# Side-chain swaps in a minibinder against a Burkholderia Fic protein

The starting design was an 87-residue minibinder that laid two helices against a Fic family protein from Burkholderia ubonensis, possibly just one domain of it. All structures and binding effects described here were predicted by computation, and none was measured in a laboratory.

Target sequence: MKPDALRELILEVCAVEALSLRELATLLDRAPDFIRTQYIRPLVVAGSIVPEFPDRPSHPAQRYRKI

Starting design: GYKLYINGGIIRLEAEVKSKEEAEEVAKAILAVLIKTWRAEEKVKKYIFIINGKKYTLEFKNGVQSPKDLIKLLDFYQKIKKELLSQ

Computed backbone of the complex, before any changes:
């Protein structure tokens, strides 16, 4: 899957349901660290997705939703 | 809209779509059903989506339970979405 297609899929699924890093990694069949560094962090910085607990990045219930 | 039925590990969705806007709404509803049932660990054995009389079916022998099953859910969604939005 191309990087742009994977980014689009993350946005699409996060628009339907707030998802954790673990759920996104499982959904996309990728290592969690890969998804975090290559997709989640850049998308959060860009404001395309929002963490439910923005002041606690390692919150055990952390999930991401699309704005 | 659409109608949703849930019985014994079988999830059925029926919709009539006459516009691009309705097709987008139904595609989002399909994705929502797939993601929410996966998150809830509902061991769904069969999804049956009937859209404008066309039937799309996806089966899992022992219910959805693995990461690879989820890939099949997403492939199933993408196929239906592509057909809905290409009309």
């Amino acid at each position: 899957m191309k990087p742009d297609a994977l980014r689009e899929l993350i946005l699409e699924v996060c628009a339907v349901e707030a998802l954790s890093l673990r759920e996104l990694a499982t959904l996309l069949d990728r290592a969690p660290d890969f998804i975090r560094t290559q997709y989640i962090r850049p998308l959060v910085v860009a404001g395309s997705i929002v963490p439910e607990f923005p002041d606690r990045p390692s919150h055990p219930a952390q999930r991401y939703r699309k704005i | 809209g659409y109608k949703l039925y849930i019985n014994g590990g079988i999830i059925r969705l029926e919709a009539e779509v006459k516009s691009k806007e309705e097709a987008e709404e139904v595609a989002k509803a399909i994705l929502a059903v797939l993601i929410k049932t996966w998150r809830a660990e509902e061991k769904v054995k069969k999804y049956i989506f009937i859209i404008n009389g066309k039937k799309y079916t996806l089966e899992f022998k022992n219910g959805v339970q693995s990461p690879k099953d989820l890939i099949k859910l997403l492939d199933f969604y993408q196929k239906i979405k592509k057909e809905l939005l290409s009309q």

On binder helix 1, Leu31 and Ile35 covered a patch that included target Val13, Val16 and Leu27, while Lys36, Trp38 and Arg39 faced the region around target Glu17 and Glu23. On helix 2, Leu70, Ile71 and Leu74 lay around target Leu27 and Asp29, and Tyr77 and Lys81 met target Glu12. Each step made one swap in the baseline, meaning the best design up to that point.

Step 1. L31I changed a helix 1 leucine that touched target Glu12, Val13 and Val16. Predicted binding was about the same, and the baseline stood. Ile31 kept only Val13, but binder Ala32 and Ile35 gained contacts with the target's valines, which may have compensated.

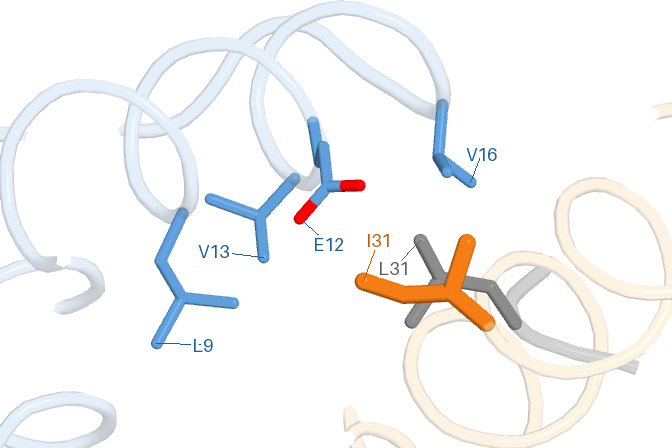
L31I beside target Leu9, Glu12, Val13 and Val16, with the old side chain gray, the new one orange and target residues blue. Here and below, any dashes link polar atoms that lie close in one sampled model; the text goes by what most predictions agree on, which may be fewer bonds.

Step 2. L74R replaced a helix 2 leucine resting on target Leu9 and Leu27. The variant was expected to be a stronger binder and became the baseline. Arg74 touched target Met1 and Leu9 and hydrogen-bonded to the Leu27 backbone, while several helix 1 contacts shifted. Arginine probably suited the site because its long stem could pack while its charged tip reached a carbonyl.

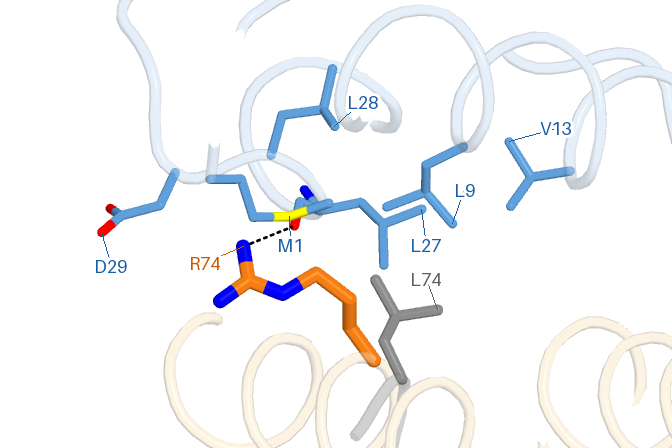
L74R with target Met1, Leu9, Val13, Leu27, Leu28 and Asp29.

Step 3. K81Q altered the helix 2 lysine that now formed salt bridges with target Glu8 and Glu12. This design was predicted to bind far worse and was dropped. It could not be placed reliably on the target, plausibly because a neutral amide cannot supply those charge pairs.

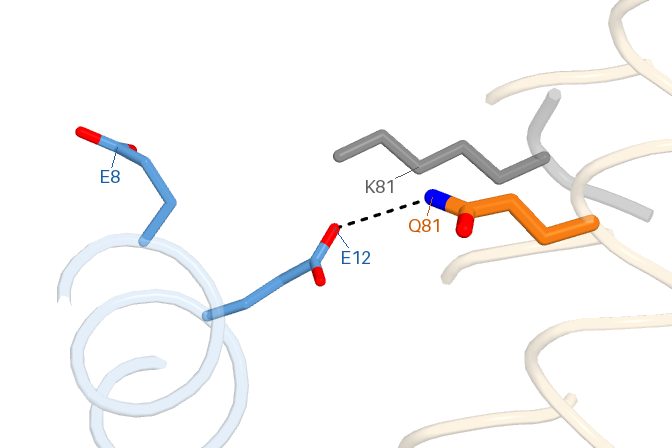
K81Q with target Glu8 and Glu12.

Step 4. I35W enlarged a helix 1 residue seated on target Val13 and Val16. It was far inferior by the score, so isoleucine stayed. Trp35 also reached target Glu17, Leu19 and Leu27, with a hydrogen bond to Glu17, but binder Trp38 lost target Glu23. Despite its extra contacts, the bulky ring may have disturbed the fit of the helix.

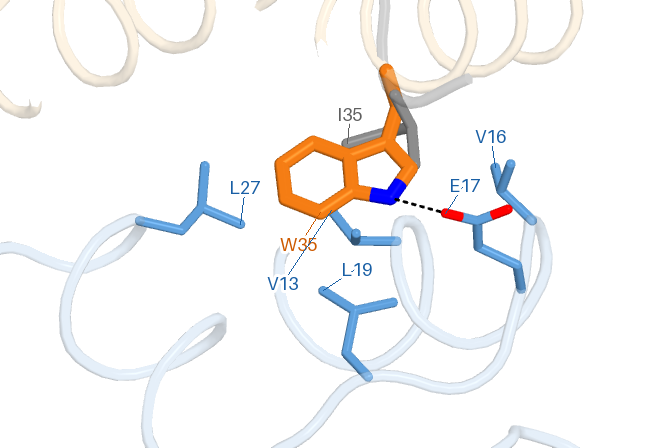
I35W among target Val13, Val16, Glu17, Leu19 and Leu27.

Step 5. R39E reversed a charge on helix 1. The arginine had formed salt bridges with target Glu17 and Glu23 and a hydrogen bond to the Ala18 backbone, while lying near target Arg63. The variant was expected to be a much weaker binder and was discarded. No dependable bound arrangement emerged. Repulsion from two glutamates probably outweighed any attraction to Arg63.

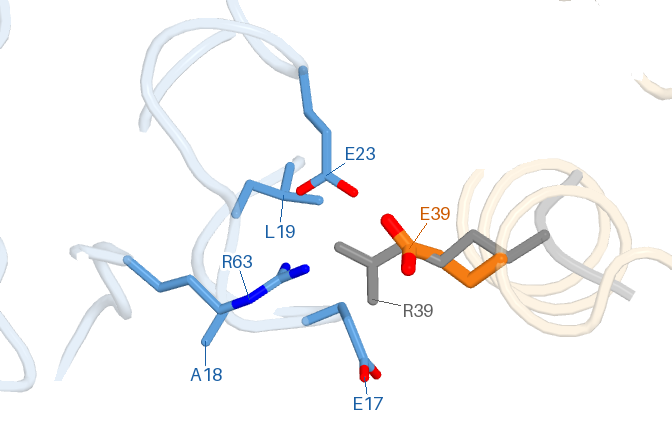
R39E with target Glu17, Ala18, Leu19, Glu23 and Arg63.

Step 6. K36A shortened the helix 1 lysine that paired with target Glu17. Predicted binding was far worse, and the baseline held. The binder's position became uncertain, suggesting that the salt bridge had helped to locate it.

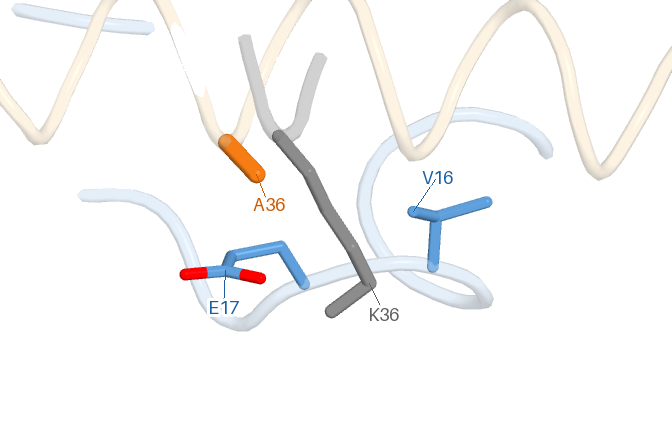
K36A beside target Val16 and Glu17.

Step 7. Y77H exchanged a helix 2 tyrosine that both lay against and hydrogen-bonded to target Glu12. By the score it was much inferior, and it was set aside. The modelled complex was too uncertain to read, but histidine may have been too short to stand in for the tyrosine hydroxyl.

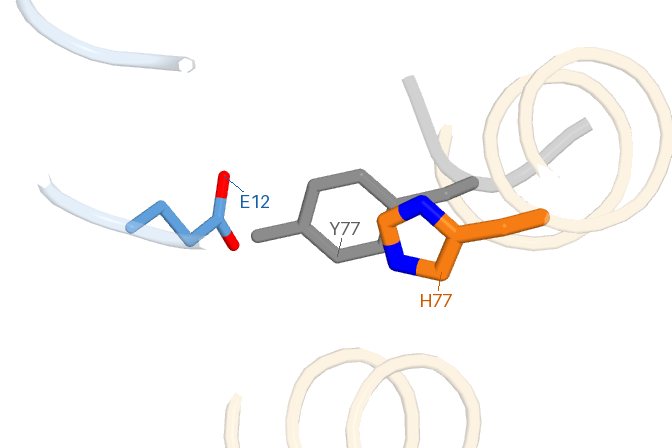
Y77H beside target Glu12.

Step 8. K36Y put an aromatic ring in place of the helix 1 lysine bridging to target Glu17. The design was predicted to bind much worse and was not kept. It found no convincing placement. As with alanine, the missing positive charge was a likely cause.

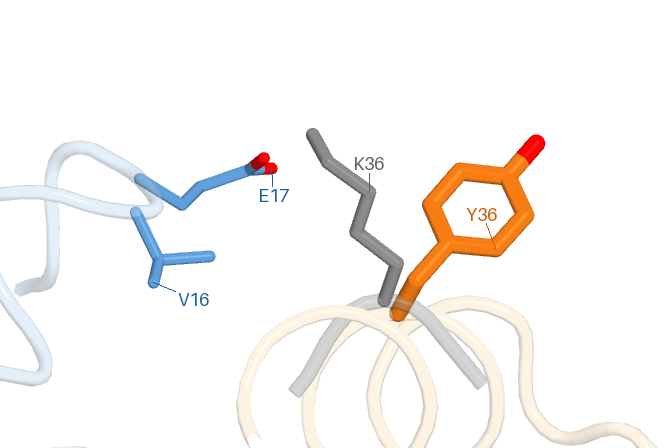
K36Y with target Val16 and Glu17.

Step 9. K36R replaced that same lysine, the partner of target Glu17, with arginine. This swap was superior by the score and joined L74R in the baseline. Arg36 kept the salt bridge, packed against target Val16 and Glu17, and hydrogen-bonded to the Val16 backbone, although binder Pro67 lost target Thr26. The broad guanidinium group apparently preserved the charge while offering additional hydrogen-bond donors.

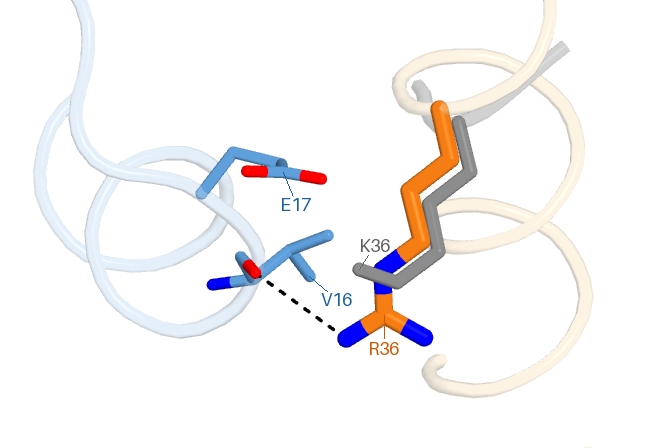
K36R with target Val16 and Glu17.

Step 10. I35M changed the helix 1 isoleucine, then touching target Val13, Val16 and Glu17. A far weaker binder was expected, and the swap was rejected. Met35 traded Glu17 for target Leu19, binder Arg36 lost its salt bridge, and binder Arg39 lost packing against target Glu17 and Leu19. Together with I35W, this suggested that longer side chains here unsettled their neighbors.

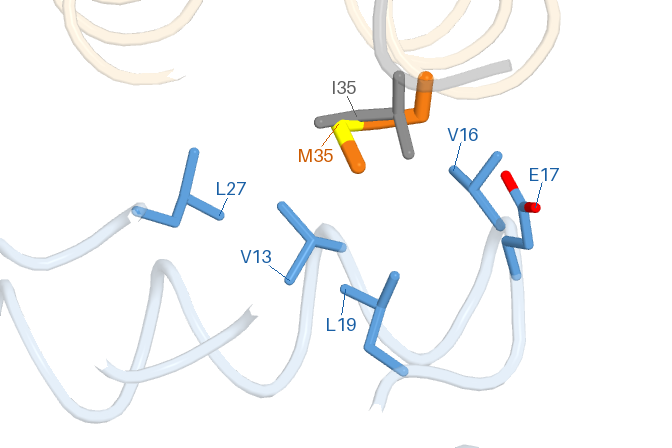
I35M among target Val13, Val16, Glu17, Leu19 and Leu27.

Step 11. R39Q neutralized the helix 1 arginine that touched target Leu19 and bridged Glu17 and Glu23. The variant was far inferior by the score, so arginine remained. No trustworthy complex was obtained. Glutamine would not repel the glutamates, so losing arginine's own interactions seemed enough to do the damage.

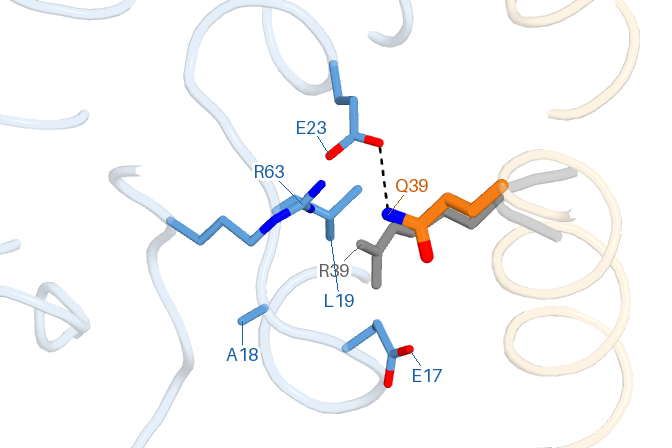
R39Q with target Glu17, Ala18, Leu19, Glu23 and Arg63.

Step 12. R74Q altered the helix 2 arginine that lay against target Leu9 and Leu27 and bonded to the Leu27 backbone. It was predicted to bind far worse and was dropped. Gln74 kept the hydrogen bond and Leu9 but no longer packed against Leu27. Binder Ile71 lost target Asp29, while binder Trp38 gained Leu27. Arginine's length or charge therefore probably mattered beyond the hydrogen bond alone.

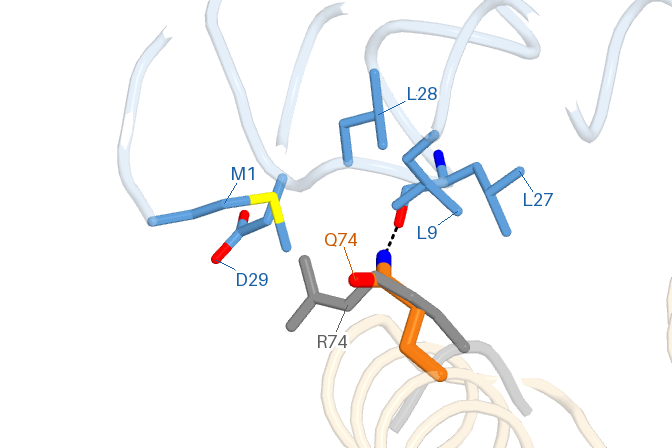
R74Q with target Met1, Leu9, Leu27, Leu28 and Asp29.

Step 13. K81P substituted proline for the helix 2 lysine paired with target Glu8 and Glu12. The result was expected to be a much weaker binder, leaving the baseline unchanged. Its binding mode was unresolved. Like glutamine, proline removed the charge, and it may also have distorted the helix.

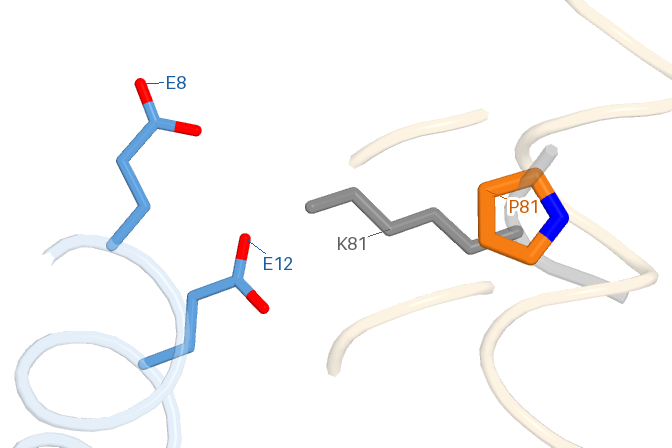
K81P beside target Glu8 and Glu12.

Step 14. L31F introduced a ring where the helix 1 leucine met target Glu12, Val13 and Val16. This variant was inferior by the score and was not retained. Phe31 exchanged Glu12 for target Leu19, and binder Ala32, Ile35 and Arg39 each lost a contact, though Ile35 gained Leu19. The ring may have nudged the helix out of its seat.

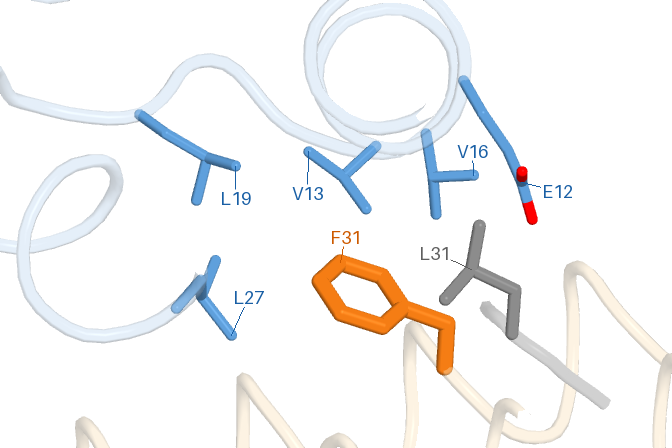
L31F among target Glu12, Val13, Val16, Leu19 and Leu27.

Step 15. L31M replaced the same leucine, still against target Glu12, Val13 and Val16, with an unbranched chain. It was predicted to bind worse, and leucine stayed. Met31 kept both valines and lost Glu12. Isoleucine had lost that contact without penalty, so the contacts did not explain the difference.

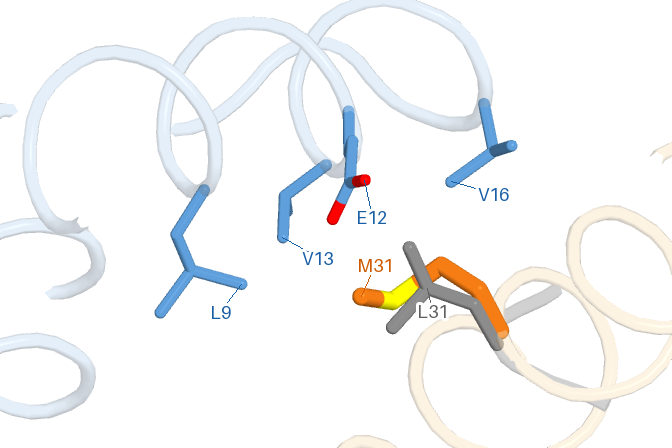
L31M with target Leu9, Glu12, Val13 and Val16.

Step 16. I71K changed a helix 2 isoleucine that leaned on target Asp29. The design was expected to be a far stronger binder and became the baseline. Lys71 made no persistent target contact, but binder Lys28, Trp38 and Arg39 gained packing against target Val16, Leu27 and Glu23, respectively. A positive charge may have suited the acidic surroundings better than a hydrophobic group, though the contacts did not fully explain so large a gain.

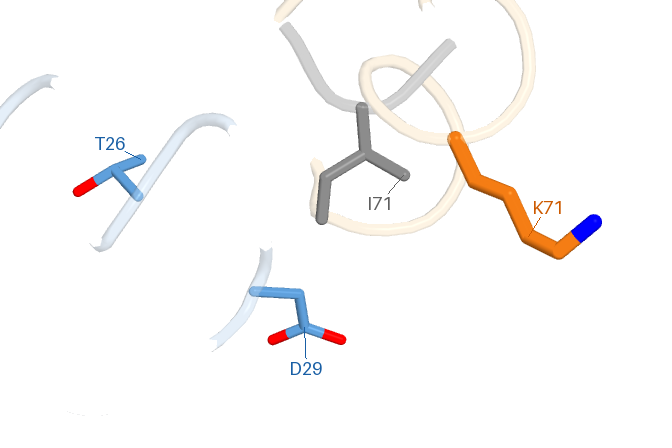
I71K near target Thr26 and Asp29.

Step 17. R74D placed an acid on helix 2 where arginine touched target Leu27 and Leu28 and bonded to the Leu27 backbone. It proved far inferior by the score and was discarded. The complex could not be modelled with confidence. Aspartate probably lacked both the reach and the hydrogen-bond donor, and target Asp29 may have repelled it.

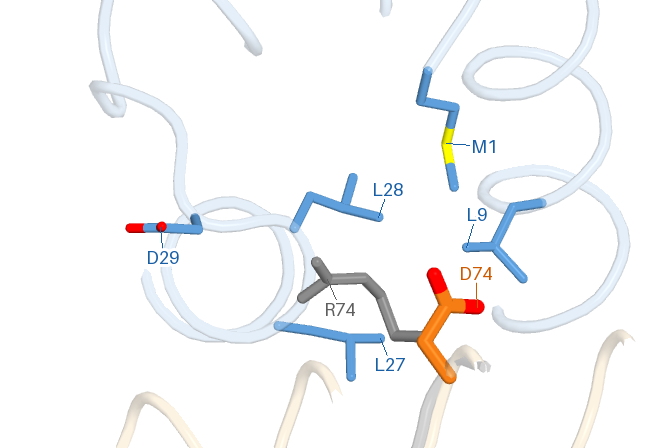
R74D laid onto the earlier design's pose, with target Met1, Leu9, Leu27, Leu28 and Asp29.

Step 18. W38F exchanged the helix 1 tryptophan spanning target Glu23, Thr26 and Leu27. The variant was predicted to bind much worse, and tryptophan was kept. No reliable placement remained, perhaps because the smaller ring could not cover the same surface.

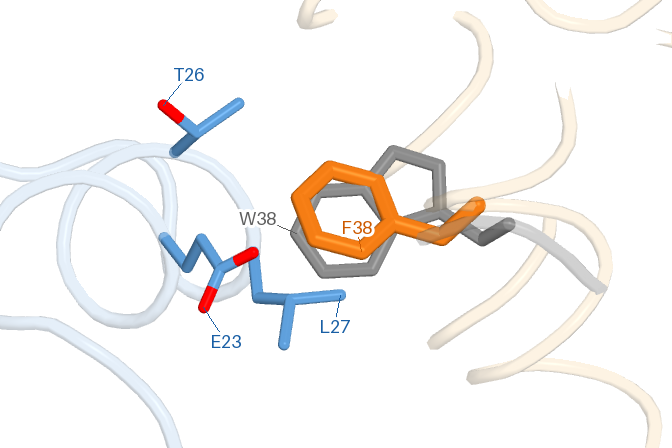
W38F with target Glu23, Thr26 and Leu27.

The best design overall carried K36R/I71K/L74R. It was predicted to bind far better than the starting design, and its interface was modelled with confidence.

Final design: GYKLYINGGIIRLEAEVKSKEEAEEVAKAILAVLIRTWRAEEKVKKYIFIINGKKYTLEFKNGVQSPKDLKKLRDFYQKIKKELLSQ

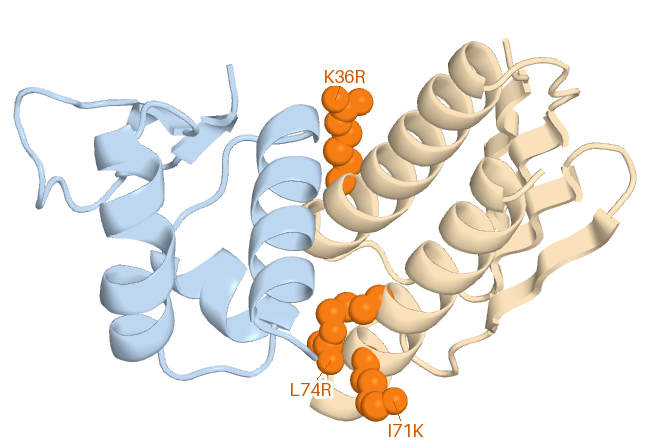
The final complex, with the target pale blue, the binder pale orange and the side chains of K36R/I71K/L74R as orange spheres.

For this target, the predictions favor a closely fitted hydrophobic center bordered by positive charge. In the center, they prefer branched aliphatic side chains over target Val13 and Val16, with leucine or isoleucine at binder position 31 and isoleucine at 35. They also favor keeping binder Trp38 across target Glu23, Thr26 and Leu27, and binder Tyr77 against target Glu12. Around these, binder Arg36 and Arg39 serve target Glu17, with Arg39 also reaching Glu23, and binder Lys81 serves target Glu8 and Glu12. Arginine is preferred at binder position 74, where it reaches the target's Leu27 backbone, and lysine at 71, even without a fixed partner. The predictions argue against aromatic rings or methionine at 31 and 35, smaller rings at 38 and 77, and removing or reversing the positive charges at 36, 39, 74 and 81.